# Reviewing a nanobody against molybdopterin converting factor

The target is molybdopterin converting factor, or possibly one domain of it, a protein involved in making the molybdenum cofactor.

Target sequence: MVKVKLFATLIGFTGKRAMEINGVKTVRELLDKMDELFPGFKKEIEKGFMILVNGRNIEHLQGPETPLKEDDTVSVFPPAGGG

Starting binder, a 126-residue nanobody: QVQLVESGGGLVQAGGSLRLSCAASGNLLRYAAVGWYRQTPGSQRELVATIVRIGSSYAGNTNYVDSVKGRFTISGDNAKNTVYLQMSSLKPEDTAVYYCNLELIDEDDGGVYDYWGQGTQVTVSS

Predicted complex (target, then binder):
Amino acid sequence: MVKVKLFATLIGFTGKRAMEINGVKTVRELLDKMDELFPGFKKEIEKGFMILVNGRNIEHLQGPETPLKEDDTVSVFPPAGGG
Amino acid sequence: QVQLVESGGGLVQAGGSLRLSCAASGNLLRYAAVGWYRQTPGSQRELVATIVRIGSSYAGNTNYVDSVKGRFTISGDNAKNTVYLQMSSLKPEDTAVYYCNLELIDEDDGGVYDYWGQGTQVTVSS
């Protein structure tokens, strides 16, 4: 299973700080699953949230196709410098 | 190896104000989130407000529980590694022990590290 950590407005949006997701092999699949569970989740994160896999931004990995493995931690974190 | 120290609690009359401080010591990694939580006897800790820190800056990505919106403001002092909760228009319902929480995301080992302070009592009299 993959641990998901949620920050900022996502805590209010989902009602959770953390959750576990099974059956996903990529970040894309994880985000698809999250959007199924919480309709509008993808639209909310398009406001500039970053996706970190084990502390590393997926922009420096394989983007949405970044592979996920058992016990990975995915953090959905707001961008720097917001006003 | 991060330590959090809350301060600023106390007794205040309804309608009054207090400012809580959460001073962090140790290495605050590139990605951090600080939250204020509160707890009354017999209940679980309740989220009050959060702010994020990226690099050396507490950015304005704040979030508040509905019951405190417009009354409480969370902010950070980058130079002091300190987060504040400014509480205004206090109500007896705000009486609780307030805890500071810090979550750190480590880019090197992939871990998410969770730290809590010891708590500071806020008592609002009617």

The site centers on a hydrophobic strand surface formed by target Phe7, Met50, Leu52 and Phe77. Around it lie Ala8 to Ile11, the charged Lys5 and Arg17, the Asn54 to Arg56 loop and a tail beginning at Pro78. Numbering is sequential along each chain and follows no antibody scheme.

All structures and binding outcomes here are computed predictions, and none is measured in an assay. Each design makes its changes to the working design, the best binder so far.

## Design 1: Ile54Arg and Leu104Gln

Binder Ile54, in CDR2, rests against target Phe77, Pro79 and Ala80, while Leu104 in CDR3 has no consistent partner. Predicted binding is about unchanged, and the starting binder remains the working design.

Arg54 keeps only target Ala80, and Gln104 finds no partner. Binder Asn63 also stops packing against target Ala8, as does binder Ile105 against target Leu52. The contacts do not explain why these losses cost so little.

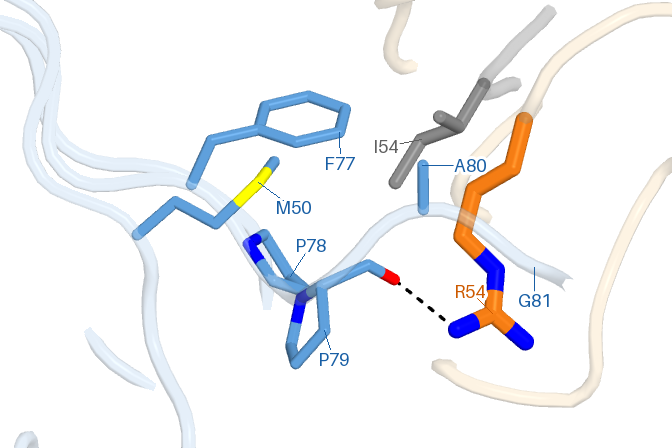
Ile54Arg beside target Phe77, Pro79 and Ala80, with the old side chain gray, the new one orange and target residues blue. These views use one predicted model apiece and draw its polar contacts as dashes; the text goes by what most predictions agree on, which may be fewer bonds.

## Design 2: Ala32Val

Binder Ala32, in CDR1, only grazes target Phe77. The predicted effect on binding is favorable, and Val32 enters the working design.

Valine makes the same marginal contact, so the interface offers no explanation. Its branched side chain may steady CDR1.

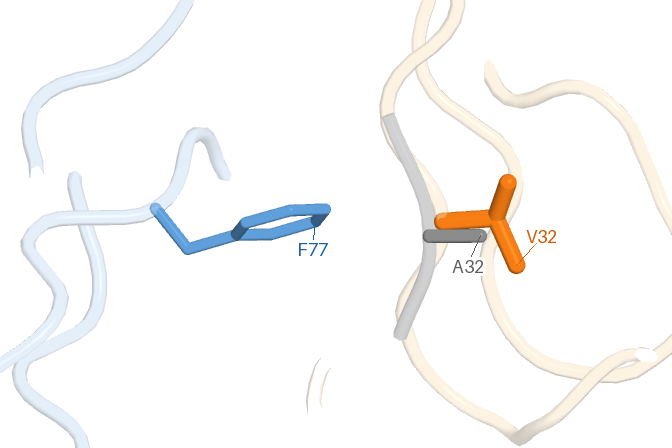
Ala32Val near target Phe77.

## Design 3: Ile54Thr and Ile105Met

Binder Ile54 lies against target Phe77 and Ala80, and Ile105 in CDR3 covers target Phe7, Leu52 and Phe77. The modelled hold on the target loosens sharply, so both isoleucines stay.

No reliable pose emerges. Threonine adds polarity and methionine adds flexibility at a hydrophobic surface, and either could be responsible.

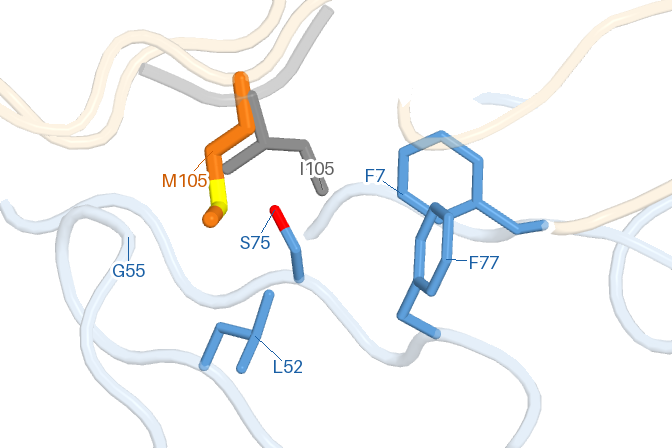
Ile105Met, laid onto the earlier pose, near target Phe7, Leu52 and Phe77.

## Design 4: Ile54Pro

Proline replaces the binder isoleucine that touches target Phe77 and Ala80. Predicted binding weakens greatly, and the change is dropped.

The complex is too uncertain to read contacts from. Proline restricts the backbone and removes an amide hydrogen, which CDR2 may tolerate poorly in this sequence.

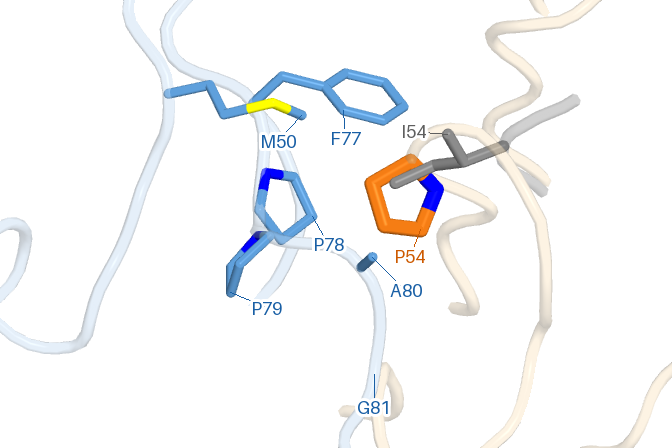
Ile54Pro, placed on the earlier pose, beside target Phe77, Pro79 and Ala80.

## Design 5: Val32Met and Gly110His

Binder Val32 brushes target Phe77, and Gly110 in CDR3 skims target Asn54, Gly55 and Thr73. The computed effect on binding is unfavorable, and neither change is kept.

Met32 remains marginal. His110 settles against target Asn54, but binder Asn63 loses its hydrogen bond to the target Ala8 backbone. Giving up either valine's branching or glycine's backbone freedom could account for the decline.

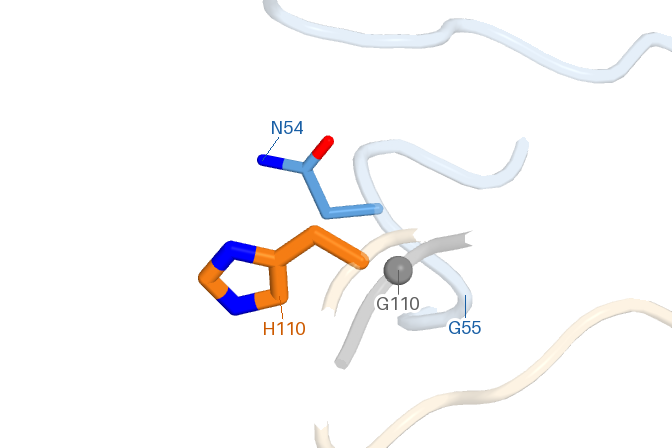
Gly110His beside target Asn54 and Gly55.

## Design 6: Val52Phe

Binder Val52, in CDR2, sits against target Phe77 and Pro78. With phenylalanine, the predicted hold is far looser, so valine stays.

The binder has no dependable placement. An aromatic ring probably needs more room than this spot provides.

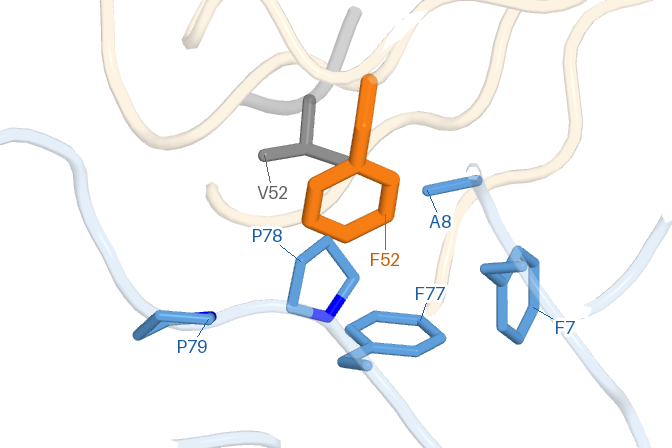
Val52Phe among target Phe7, Phe77 and Pro78.

## Design 7: Val32Ala and Ala33Val

Binder Val32 lightly touches target Phe77, and its CDR1 neighbor Ala33 meets target Phe7. Predicted binding weakens, and the working design stands.

Ala32 stays peripheral, Val33 reaches target Phe7, Phe77 and Pro78, and binder Gly110 gains a backbone hydrogen bond with target Asn54. However, framework Tyr37, Leu47 and Asn61 lose their packing against target Arg17, Ile11 and Pro78, respectively. Val33 may shift the binder, although undoing Ala32Val could explain the result by itself.

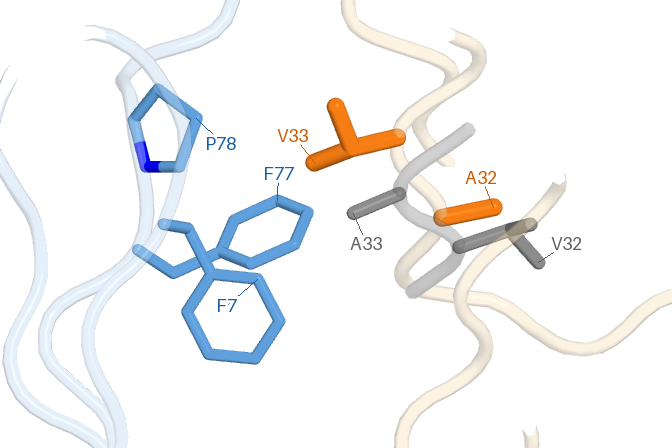
Ala33Val and Val32Ala near target Phe7, Phe77 and Pro78.

## Design 8: Glu107Ala

Binder Glu107, in CDR3, has a hydrogen bond to target Arg56 that involves the backbone. The change is predicted to be unfavorable for binding and is discarded.

Ala107 touches target Gly55 instead, and binder Asn63 loses both its packing and its hydrogen bond with target Ala8. An acid near Arg56 may help position CDR3 through charge attraction.

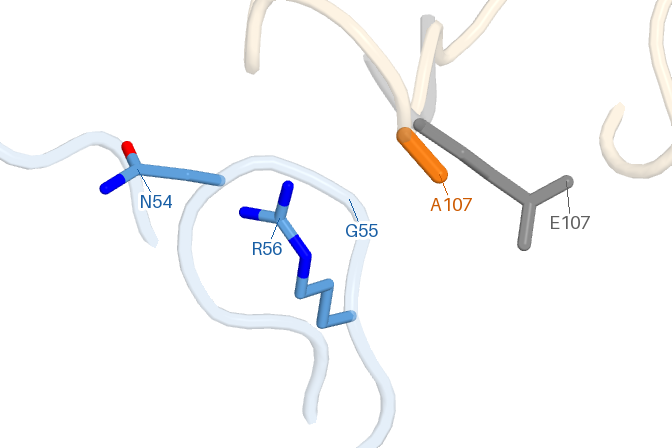
Glu107Ala beside target Gly55 and Arg56.

## Design 9: Ile105Phe and Asp114Asn

Binder Ile105 contacts target Phe7, Leu52 and Phe77, while Asp114 in CDR3 forms a salt bridge with target Arg17. The computed hold loosens severely, and both changes are dropped.

No convincing complex forms in the model. Phenylalanine may crowd the hydrophobic surface, and neutral asparagine cannot form a salt bridge, but their effects cannot be separated.

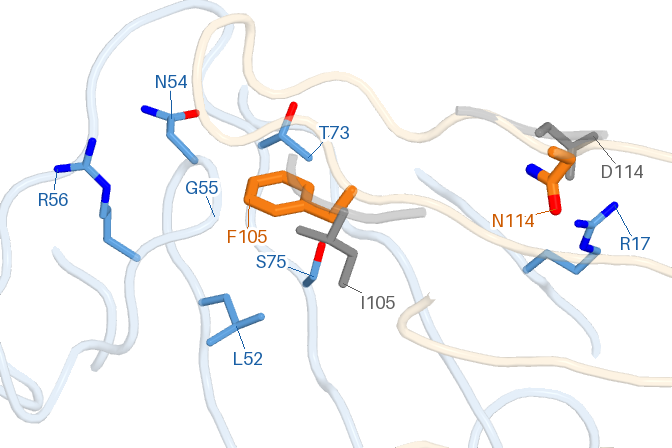
Ile105Phe and Asp114Asn, overlaid on the earlier pose, with target Arg17, Leu52 and Ser75.

## Design 10: Ile54Leu

Binder Ile54, against target Phe77 and Ala80, becomes its isomer leucine. Modelled binding weakens relative to the working design, which keeps isoleucine.

Leu54 retains both partners and adds target Met50, while binder Asn63 loses its hydrogen bond to target Ala8. The different branching may alter how the binder sits, so extra hydrophobic contact need not help.

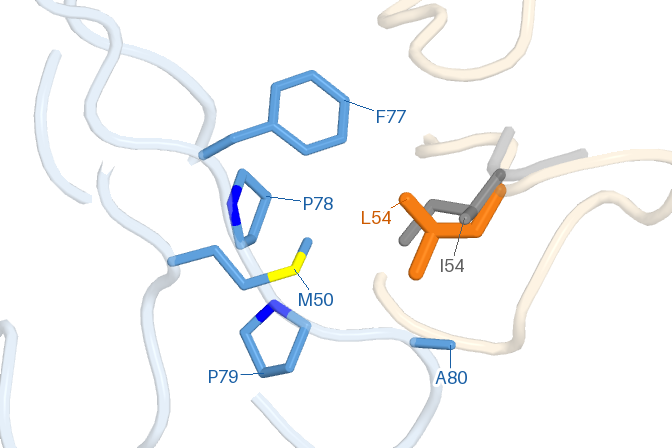
Ile54Leu beside target Met50, Phe77 and Ala80.

## Design 11: Val52Trp and Gly110Gln

Binder Val52 touches target Phe77 and Pro78, and Gly110 passes lightly over target Asn54, Gly55 and Thr73. The predicted effect on binding is strongly unfavorable, and neither change carries forward.

The pose is unresolved. Crowding by tryptophan would agree with Val52Phe, though Gln110 may contribute.

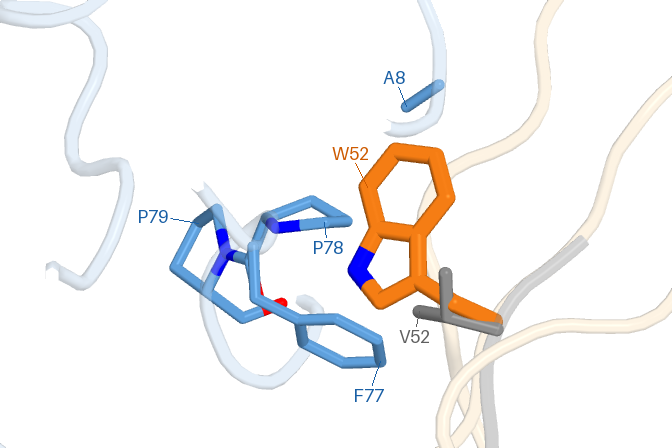
Val52Trp, set onto the earlier pose, near target Phe77, Pro78 and Pro79.

## Design 12: Val32Asn and Val112Pro

Binder Val32 grazes target Phe77, and Val112 in CDR3 leans on target Lys5. The predicted hold becomes much looser, so both valines remain.

The model cannot place the binder confidently. A polar residue could unsettle CDR1, or proline could distort CDR3.

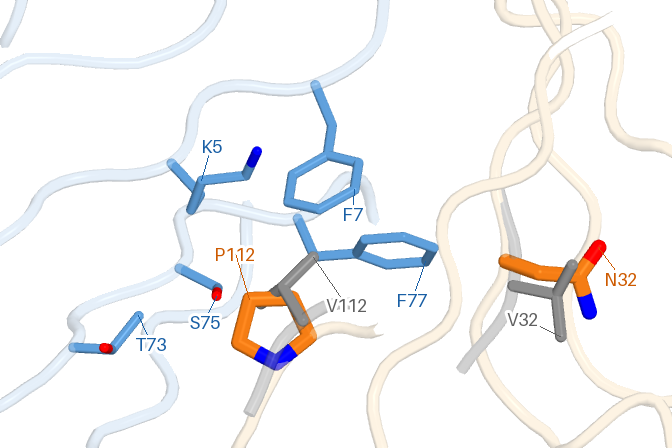
Val112Pro and Val32Asn with target Lys5, Phe7 and Phe77.

## Design 13: Tyr31Trp and Val32Gly

Binder Tyr31, in CDR1, spans target Met50, Leu52 and Phe77, with Val32 just reaching Phe77. Computed binding weakens greatly, and the pair is rejected.

There is no trustworthy pose to inspect. The larger ring may fit poorly, or glycine may leave the loop too mobile.

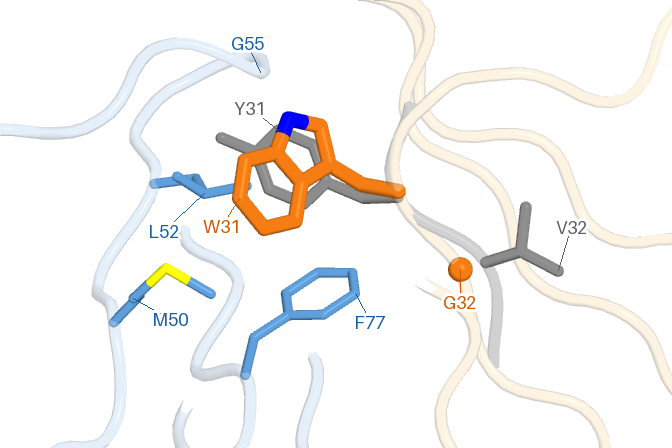
Tyr31Trp and Val32Gly near target Met50, Leu52 and Phe77.

## Design 14: Tyr31Met and Ala33Met

Binder Tyr31 covers target Met50, Leu52 and Phe77, and Ala33 touches target Phe7. The modelled effect on binding is unfavorable, leaving the working design as it is.

Met31 gives up target Met50, while Met33 keeps target Phe7 and adds Ile11. Binder Ala59 leaves target Ala80, and binder Asn63 loses its hydrogen bond to target Ala8. A flexible chain may cover this surface less well than tyrosine's ring, though Met33 could share the blame.

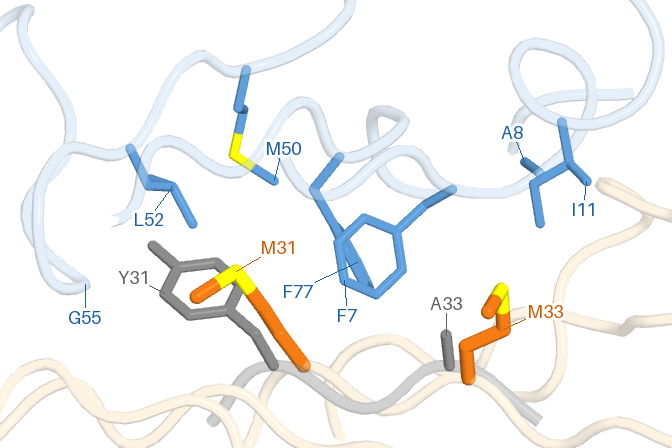
Tyr31Met and Ala33Met with target Phe7, Ile11, Met50, Leu52 and Phe77.

## Design 15: Ala33Gln and Val52Ser

Binder Ala33 meets target Phe7, and Val52 meets target Phe77 and Pro78. The predicted hold tightens, and both changes join the working design.

Gln33 keeps target Phe7 and hydrogen-bonds to the target Ala8 backbone, which the valine and methionine side chains cannot do. Ser52 touches only target Phe77. The new bond may help, and the smaller serine may leave room for it, but neither change is tested alone.

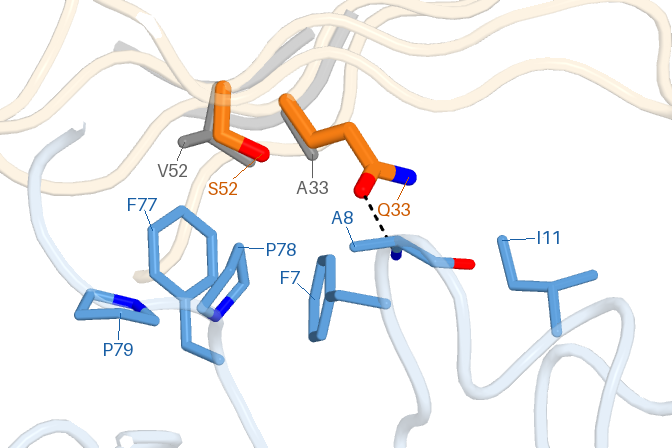
Ala33Gln and Val52Ser near target Phe7, Ala8, Phe77 and Pro78.

## Design 16: Ile54Pro

Binder Ile54 now contacts target Met50, Phe77, Pro79 and Ala80. With proline there, predicted binding is far weaker, and isoleucine stays.

The pose is again uncertain, so Gln33 and Ser52 do not appear sufficient to accommodate proline.

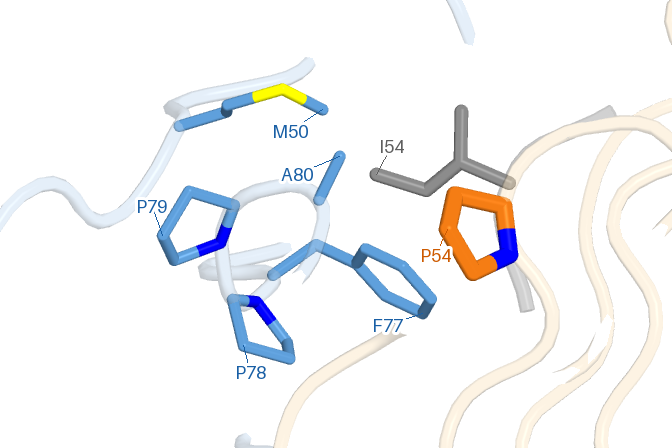
Ile54Pro, superimposed on the earlier pose, near target Met50, Phe77, Pro79 and Ala80.

## Design 17: Arg53Phe

Binder Arg53, in CDR2, makes only glancing contact with target Phe77. The computed effect on binding is favorable, and Phe53 is carried forward.

Phe53 is equally peripheral. Binder Ser52 now reaches target Pro78, while binder Asn63 loses its hydrogen bond to target Ala8, so that loss does not always mean a poorer prediction. The benefit is probably indirect, through loop shape or the removal of a positive charge.

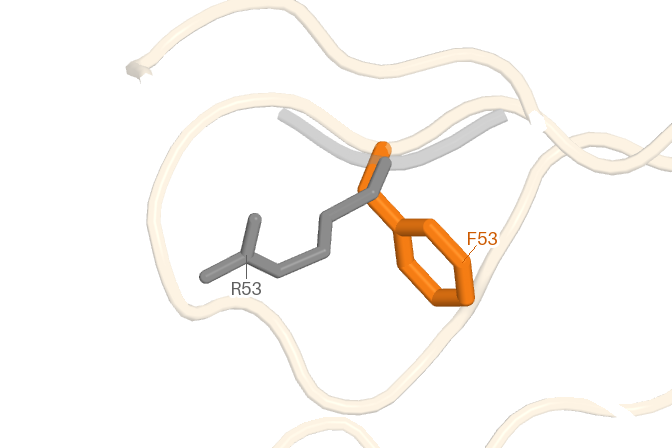
Arg53Phe, with no target residue close enough to be drawn.

## Design 18: Ile54Pro

Binder Ile54, now next to Phe53, still lies against target Met50, Phe77, Pro79 and Ala80. The modelled hold loosens drastically with proline, and the change is not kept.

No clear binding arrangement emerges, suggesting that the new neighbor does not offset proline's cost.

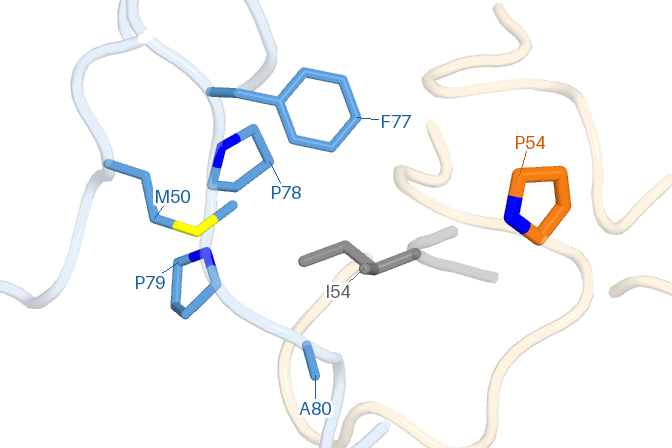
Ile54Pro, mapped onto the earlier pose, beside target Met50, Phe77 and the Pro78 to Ala80 stretch.

## Design 19: Ile54Pro and Leu104Glu

Binder Ile54 touches target Met50, Phe77, Pro79 and Ala80, while Leu104 has no stable partner. Predicted binding improves, and both changes enter the working design.

Pro54 keeps all of isoleucine's partners, and Glu104 makes no lasting contact. Binder Gly110 gains a backbone hydrogen bond with target Asn54, and binder Tyr37 stops packing against target Arg17.

Only Glu104 separates this design from the previous one, so it makes the difference when proline is present. The contacts do not show how, though an effect on CDR3 shape or overall charge is possible. Whether proline itself adds anything is unknown.

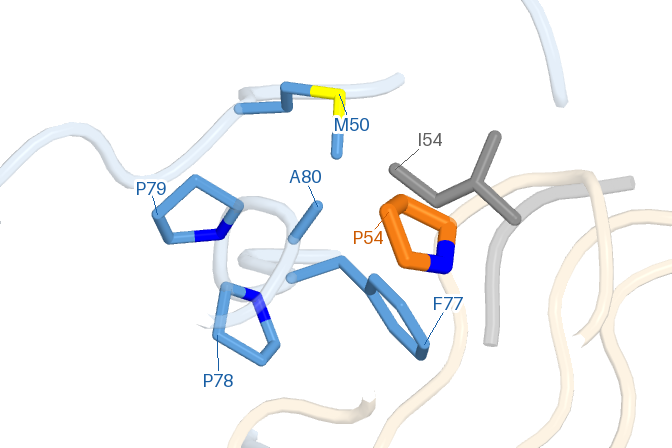
Ile54Pro against target Met50, Phe77, Pro79 and Ala80.

## The final design

Design 19 is the best overall, with far better predicted binding than the start and a confidently modelled interface. It carries Ala32Val, Ala33Gln, Val52Ser, Arg53Phe, Ile54Pro and Leu104Glu.

Final sequence: QVQLVESGGGLVQAGGSLRLSCAASGNLLRYVQVGWYRQTPGSQRELVATISFPGSSYAGNTNYVDSVKGRFTISGDNAKNTVYLQMSSLKPEDTAVYYCNLEEIDEDDGGVYDYWGQGTQVTVSS

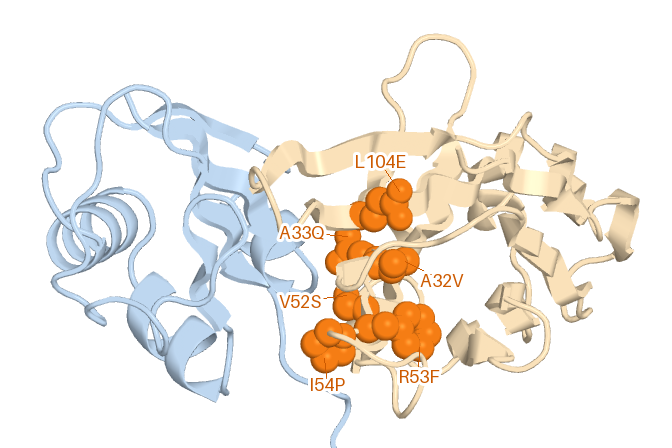
The final complex, with the target pale blue, the binder pale orange and side chains that differ from the start as orange spheres.

## What this target wants from a binder

The predictions favor close-fitting cover of target Phe7, Met50, Leu52 and Phe77, supplied by the ring of binder Tyr31 and the branched Ile105. Position 52 seems to need a small side chain. Position 54 works with isoleucine, or with proline when Glu104 accompanies it.

Around that core, the favored design uses polar groups to meet exposed backbone. Binder Gln33 and Asn63 bond to target Ala8, while binder Asn61, Ala59 and Gly110 bond to target Pro79, Gly81 and Asn54, respectively. Binder Glu103 and Asp114 form salt bridges with target Arg17, and binder Asn101 adds a hydrogen bond there. Binder Leu47 and Val112 provide outer packing on target Ile11 and Lys5.

The predictions also favor Val32, Phe53 and Glu107, although none belongs to the main interface. They argue against an aromatic at 52, leucine at 54, proline at 54 without Glu104, and alanine at 107. Replacing Tyr31, Ile105, Gly110, Val112 or Asp114 also looks risky, though that evidence comes entirely from paired changes.